Client: My minibinder covers a helical patch and a neighbouring loop on a bacterial DUF3291 domain-containing protein.

The target is: MHLAELNISFAKANIDDPLLKDFVDNIPSVNATAESSRGYVWRFKDSYSKVLSYRLFGNPNTLINLSVWESADALKQFMFETHHLDIMKRRNEWFEKPSSHNFVMWWIPKGHIPSLEEAKERLEHLREHGESEYAFTFRQFFEPSDSGATTETAQNQM

The starting binder is: LDLDATILEIIPDPYAPPSEADRYVFVIAEVRPVGSTDSIKVTVQADTKIYPTRADLVERVKEEVREMLQ

Computed backbone of the complex, before any changes:
């Protein structure tokens, strides 16, 4: 199994606005860092499409980050142990504070590439139902299930 | 397995909804087996209601690494 991750952020202005200059200037280096990270599999490369952002999330200033990783440790290493952390610490300079869940993970078969529609549906499931094997966060993490028989998800039953 | 863990940084969960903004943290740490010069850098999420102190967070990090090594 591979780990899919979606996060969305609502920019305070258009991507071309001087307010976002420092964020935009760091995009190529952050993307290069992700692509060279241990356990990186794939990322969605049209993160700043105003058309897709409006169509999917009702806001043309939505940043869409969708990626696939071999493991949760690989994702965490990229997020917190690279230059990405420096950018993430400054996020409130560029992006609105979220009003609801804006980050979701789910397990996919190796070789599967998630669509934006798939990712949106997982985020909506998380928002409606909370964390589950279907859609989760690091606050309540679920390991991949061979057939749904693992005891790691028994926390919800006990 | 005896481990040494040194916390490098504690960060509020950047993806927490407003209702949980202060409850969860990510702990960035260096961990090594006692007596080894080799270390790994890890990032571990912790519920501060369960791990309210720095010493509790050190133990949370060690728990995670022990699970990874099994």
């Amino acid at each position: 199994m591979h780990l899919a991750e979606l996060n969305i952020s609502f920019a305070k202005a258009n991507i071309d606005d001087p307010l976002l200059k420092d964020f935009v200037d760091n995009i190529p280096s952050v993307n290069a860092t992700a692509e060279s990270s241990r356990g990186y599999v794939w990322r969605f490369k049209d993160s700043y499409s105003k058309v897709l952002s409006y169509r999917l999330f009702g806001n043309p200033n939505t940043l869409i980050n969708l990626s696939v990783w071999e493991s949760a440790d690989a994702l965490k290493q990229f997020m917190f142990e690279t230059h990405h952390l420096d950018i993430m610490k400054r996020r409130n300079e560029w992006f609105e504070k979220p009003s609801s869940h804006n980050f979701v993970m789910w397990w996919i078969p190796k070789g599967h590439i998630p669509s934006l529609e798939e990712a949106k549906e997982r985020l909506e499931h998380l928002r409606e139902h909370g964390e589950s094997e279907y859609a989760f966060t690091f606050r309540q993490f679920f390991e991949p299930s061979d057939s749904g028989a693992t005891t790691e998800t028994a926390q919800n039953q006990m | 397995l005896d481990l040494d863990a040194t916390i490098l940084e504690i960060i509020p969960d950047p993806y927490a909804p407003p209702s949980e903004a202060d409850r969860y943290v990510f702990v960035i740490a260096e961990v090594r087996p006692v007596g080894s010069t080799d270390s790994i850098k890890v990032t571990v999420q912790a519920d501060t209601k369960i791990y309210p102190t720095r010493a509790d967070l050190v133990e949370r990090v060690k728990e995670e690494v022990r699970e990874m090594l099994q």

How do they meet?

Consultant: The binder's strands lie across the target's helical Phe80, Glu81 and Leu85 and its loop residues Phe138 and Arg139, while a binder loop reaches target Met88 and Phe103. All structures and outcomes here come from computational prediction, with nothing measured in an assay.

Client: What does Val44→Asp do in the binder's third strand?

Consultant: It is predicted to bind far more weakly than the start. Val44 only grazes target Lys76, yet with aspartate the binder has no reliable placement. The contacts don't explain this; perhaps the charge unsettles the strand.

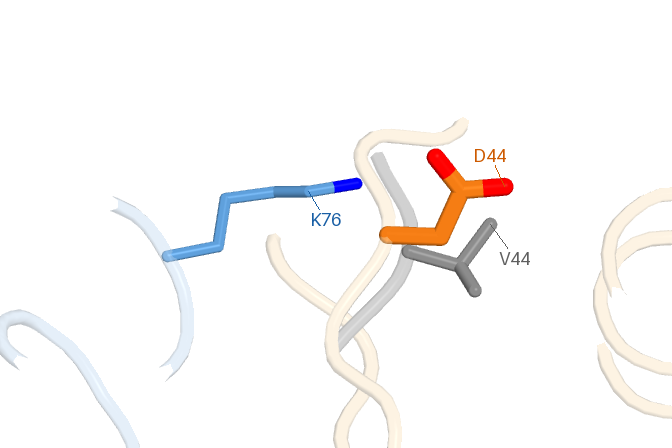
Val44→Asp is overlaid on the earlier pose near target Lys76, with the old side chain gray, the new one orange and target residues blue. Here and below, any dashes link polar atoms that lie close in one sampled model; the text follows the consensus of the predictions, so the two can differ.

Client: And Ile28→Arg, in the second strand?

Consultant: Predicted binding is tighter, making this the running best. Isoleucine rests against target Phe80. Arginine keeps that contact, hydrogen-bonds to the same residue's backbone, reaches Leu85 and forms a salt bridge with Glu81. These gains apparently outweigh losses that include binder Thr43's hydrogen bonding to Glu81.

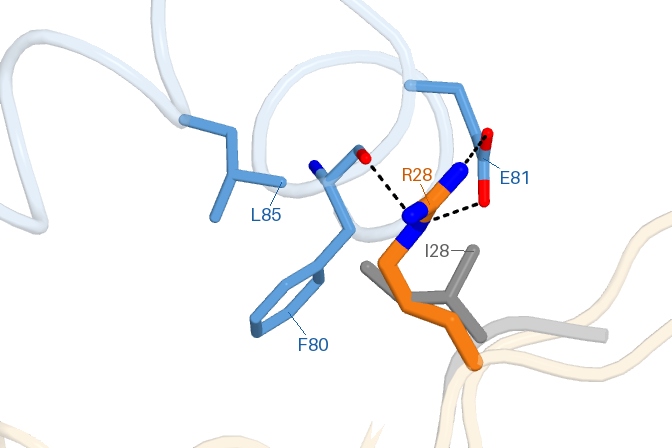
Ile28→Arg is shown with target Phe80, Glu81 and Leu85.

Client: What about Phe26→Asn on that strand?

Consultant: This variant is predicted to bind much more weakly. Phe26 sits against target Phe80 and Phe138, and with asparagine the docking becomes uncertain. A small polar amide probably cannot replace a ring among these aromatics.

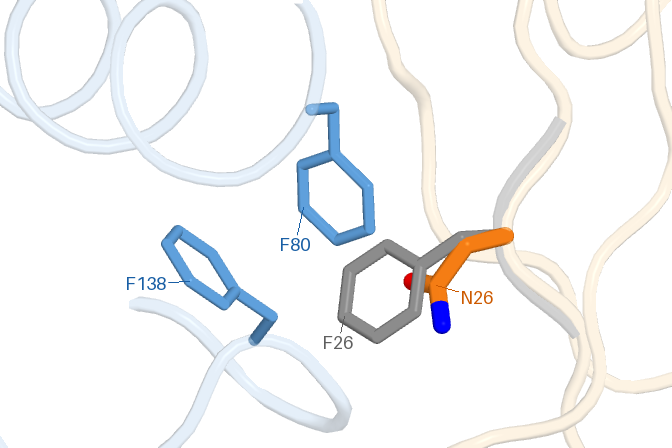
Phe26→Asn is overlaid on the earlier pose beside target Phe80 and Phe138.

Client: Suppose the new arginine changes, with Arg28→Glu?

Consultant: Expect far weaker binding. Arginine pairs with target Glu81, whereas glutamate yields no dependable pose, plausibly because it brings like charges together.

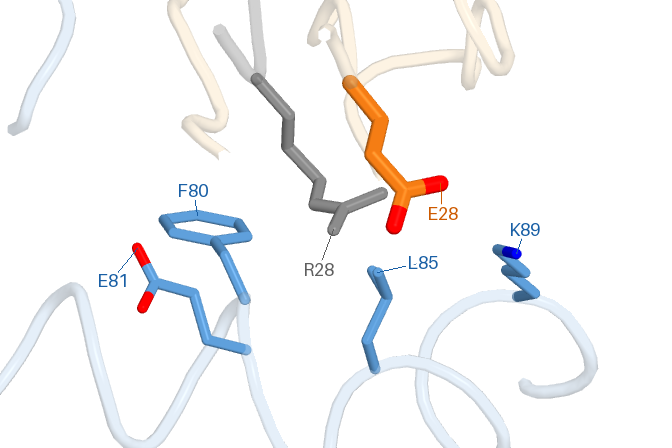
Arg28→Glu appears with target Phe80, Glu81, Leu85 and Lys89.

Client: How does Gln45→Tyr fare in the third strand?

Consultant: It is predicted to bind more weakly. Both side chains lie against target Phe138 and Arg139, but Arg139 loses its salt bridge to binder Asp13 and its hydrogen bond to the backbone of binder Tyr15. The bulkier ring may disturb that arginine.

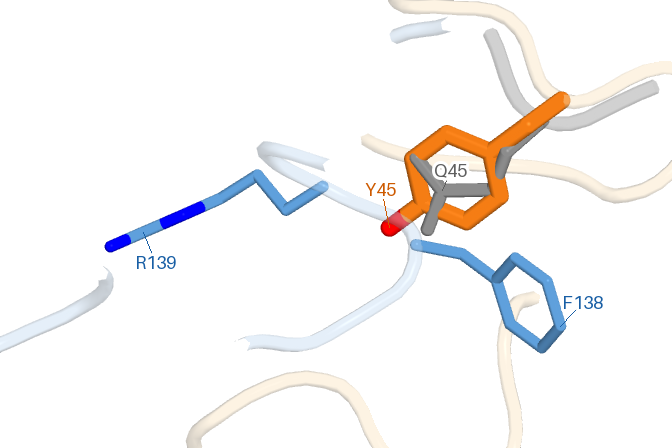
Gln45→Tyr is shown beside target Phe138 and Arg139.

Client: And Lys41→Thr, on the same strand?

Consultant: Modelled binding weakens sharply. Lys41 leans on target Glu81 and makes a backbone hydrogen bond to Gln77. Threonine loses that bond and only brushes Glu81, suggesting that reach matters here.

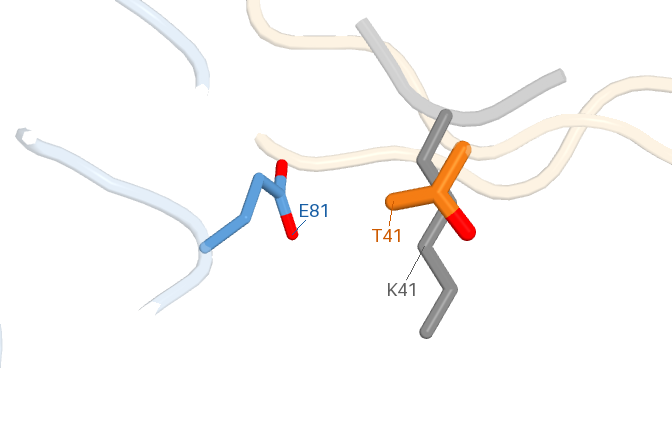
Lys41→Thr is shown next to target Glu81.

Client: What happens with Ile11→Gln in the first strand?

Consultant: The prediction is for much weaker binding. Isoleucine covers target Phe80 and Leu85, and with glutamine no convincing complex emerges. That greasy patch likely suits a hydrocarbon better than an amide.

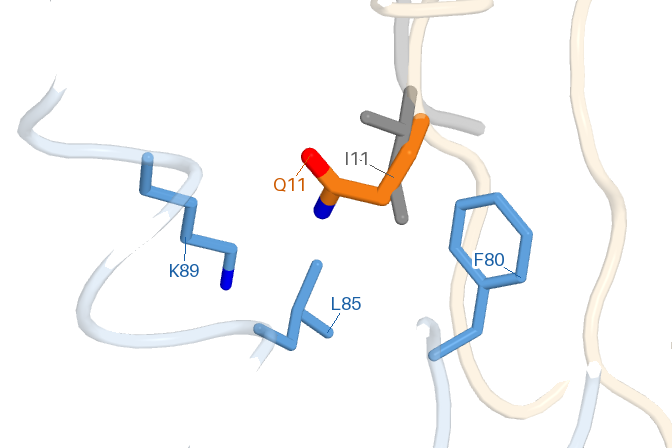
Ile11→Gln appears with target Phe80, Leu85 and Lys89.

Client: In the binder's loop, what about Tyr15→Arg?

Consultant: It is predicted to bind far more weakly. The tyrosine nestles among target Met79, Met88 and Phe103, while arginine leaves the binder's position unresolved. Burying a charge among those nonpolar groups is probably costly.

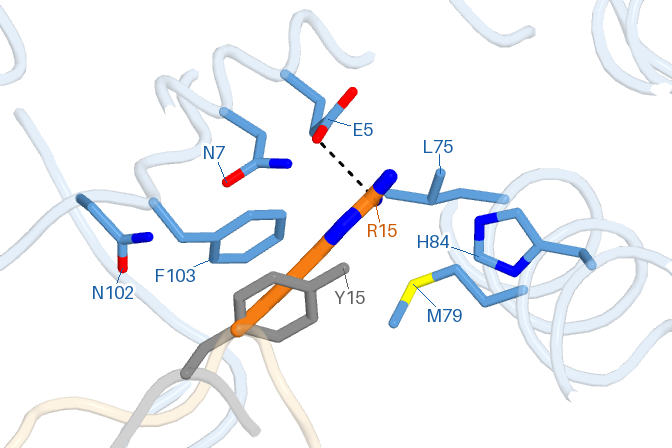
Tyr15→Arg is shown with target residues including Asn7, Met79 and Phe103.

Client: And Glu20→Trp, further along the loop?

Consultant: This one is predicted to bind more tightly, so Trp20 joins Arg28 in the running best. Glu20 pairs with target Arg139 in the starting design but has no stable partner once Arg28 is present. Tryptophan lies against target His101, Thr137 and Arg139, and binder Pro17 gains contact with Ser100. The broad ring seems to more than repay Arg139's lost polar links to binder Asp13 and Tyr15.

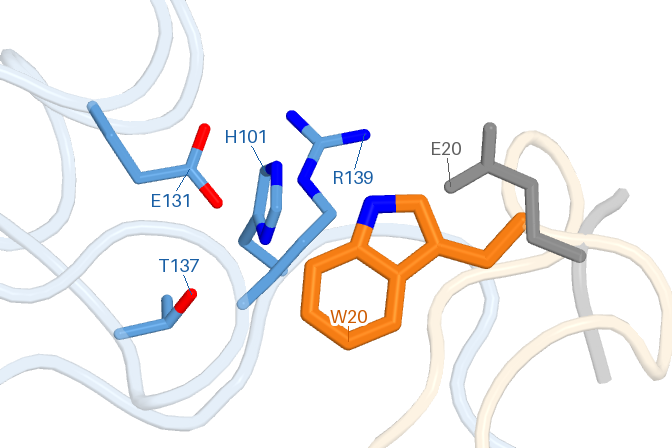
Glu20→Trp is shown among target His101, Glu131, Thr137 and Arg139.

Client: What does Tyr24→Trp do in the second strand?

Consultant: Predicted binding is much weaker. Either ring touches target Arg139, but binder Gln45 loses a hydrogen bond to that residue's backbone. Crowding is possible, though so small a change in contacts hardly explains the size of the drop.

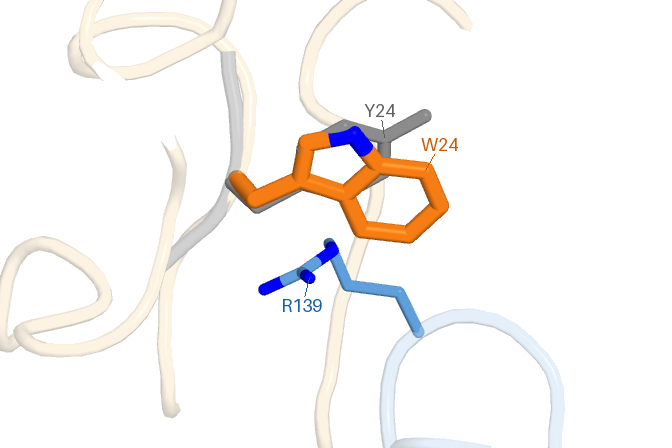
Tyr24→Trp appears beside target Arg139.

Client: How about Arg28→Trp?

Consultant: That mutation is predicted to make the design bind far more weakly. Tryptophan keeps none of arginine's hold on target Phe80, Glu81 and Leu85, and binder Lys41 loses Gln77 and Glu81. Taken with isoleucine and glutamate, this suggests the site favors a flexible, positive hydrogen-bond donor.

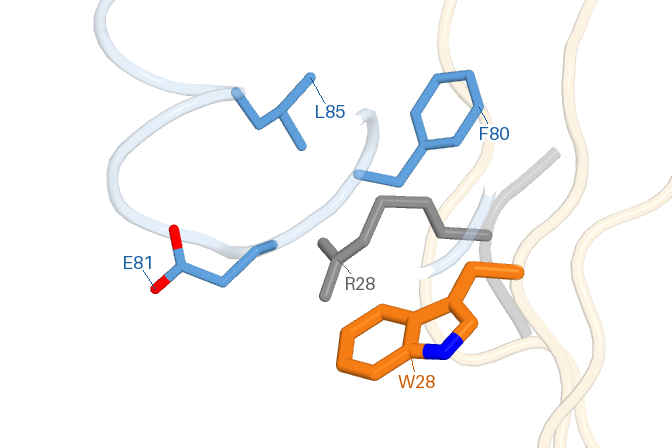
Arg28→Trp is shown with target Phe80, Glu81 and Leu85.

Client: And Glu9→Leu in the first strand?

Consultant: Computed binding falls steeply. A salt bridge to target Lys89 gives way to a glancing touch on Leu85, while binder Ile11 loses Leu85 and binder Arg28 stops packing against Phe80. The charge pair may keep this edge aligned.

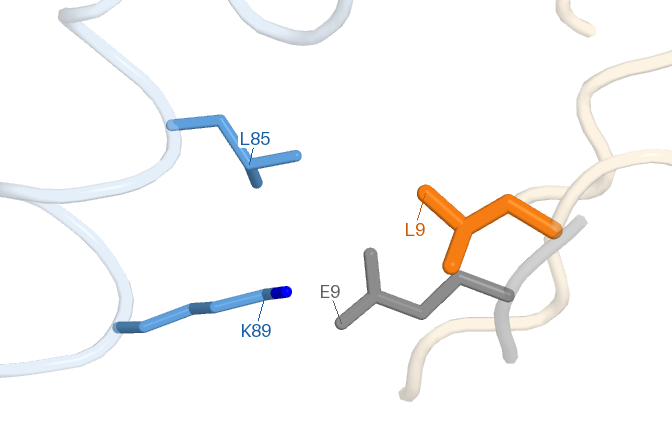
Glu9→Leu appears near target Leu85 and Lys89.

Client: What if the loop takes Trp20→Thr?

Consultant: Far weaker binding is expected. Tryptophan's contacts with target His101, Thr137 and Arg139 disappear, and threonine finds no lasting replacement. Like glutamate, it presumably lacks the broad face needed to span them.

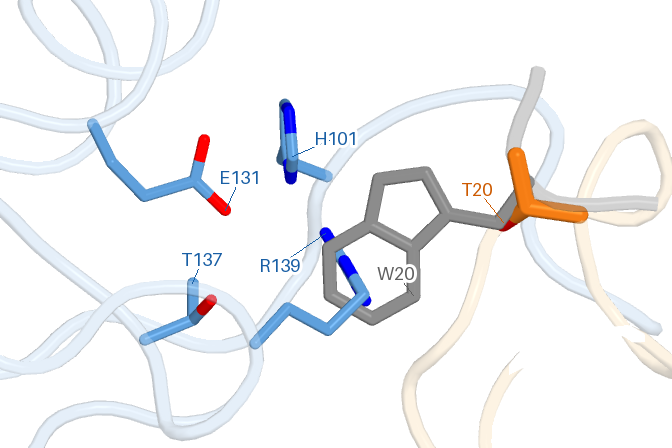
Trp20→Thr is shown with target His101, Glu131, Thr137 and Arg139.

Client: What about Tyr15→Lys?

Consultant: The variant is predicted to bind much more weakly. In the running best, tyrosine contacts target Asn7, Met88 and Phe103 and hydrogen-bonds to Arg91. Lysine gives no trustworthy pose, which, as with arginine, suggests a pocket that tolerates positive charge poorly.

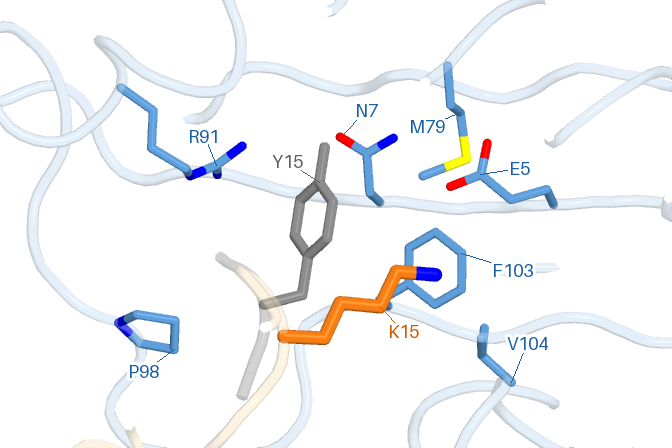
Tyr15→Lys is overlaid on the earlier pose, with target residues including Asn7, Met79, Arg91 and Phe103.

Client: And Pro18→Asp in the same loop?

Consultant: Binding comes out far weaker in the prediction. Proline rests on target Pro98 and Ser99. Aspartate instead makes a backbone-to-backbone hydrogen bond with Pro98, and binder Pro17 loses target His101. Proline's rigidity may help shape the loop.

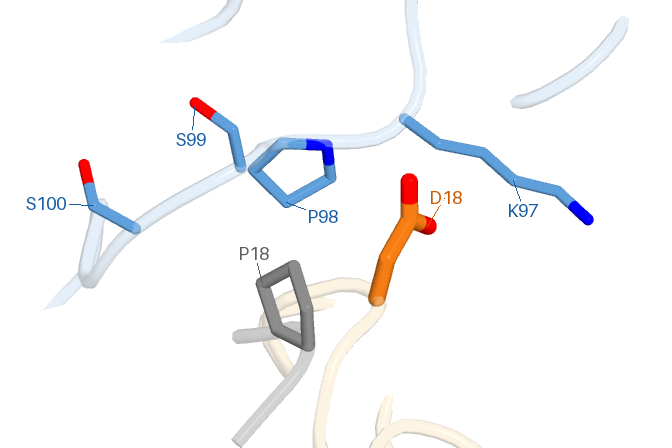
Pro18→Asp appears alongside target Lys97, Pro98, Ser99 and Ser100.

Client: How does Tyr15→Phe fare?

Consultant: It is predicted to bind more tightly and is carried forward. Phenylalanine gives up target Asn7 and Arg91, keeps Met88 and Phe103, and picks up Met79. Given the arginine and lysine results too, the pocket seems to prefer a wholly nonpolar ring, even at the price of a hydrogen bond.

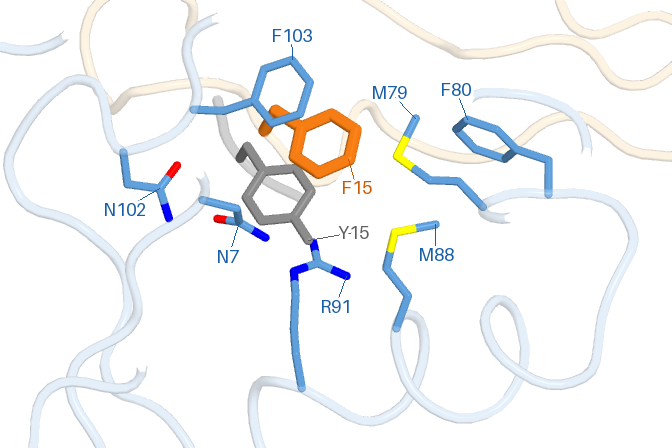
Tyr15→Phe is shown with target residues including Met79, Met88, Arg91 and Phe103.

Client: Which design is best overall?

Consultant: The one carrying Tyr15→Phe/Glu20→Trp/Ile28→Arg, which is predicted to bind far more tightly than the start.

Its sequence is: LDLDATILEIIPDPFAPPSWADRYVFVRAEVRPVGSTDSIKVTVQADTKIYPTRADLVERVKEEVREMLQ

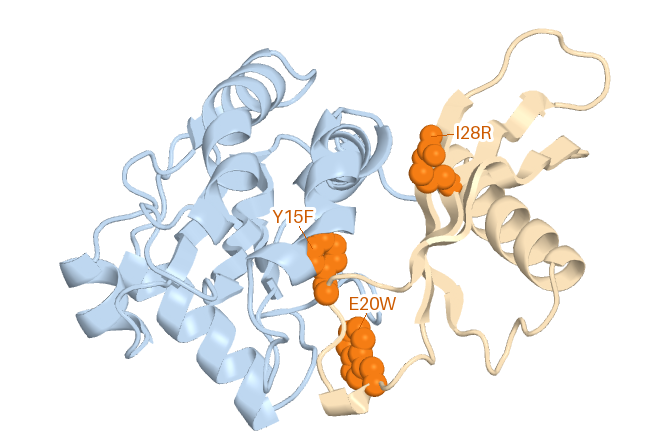
The final complex shows the target in pale blue and the binder in pale orange, with Tyr15→Phe/Glu20→Trp/Ile28→Arg as orange spheres.

Client: So what does this target want from a binder?

Consultant: The predictions favor a nonpolar centre, with binder Ile11 and Phe26 covering target Phe80, Leu85 and Phe138, and binder Phe15 among target Met79, Met88 and Phe103. In the binder's loop, they also favor a broad aromatic at position 20, facing target His101, Thr137 and Arg139, and proline at 18. Around that centre they prefer long, complementary charged side chains: binder Arg28 and Lys41 by target Glu81, and binder Glu9 opposite target Lys89.

On the binder, they argue against polar amides at 11 and 26, positive charge at 15, glutamate at 28, aspartate at 18 or 44, short side chains at 20 and 41, and losing the acid at 9. Extra bulk is favored only selectively: a big ring helps at 20, where it gains new contacts, but tryptophan at 24 or 28 and tyrosine at 45 all weaken predicted binding.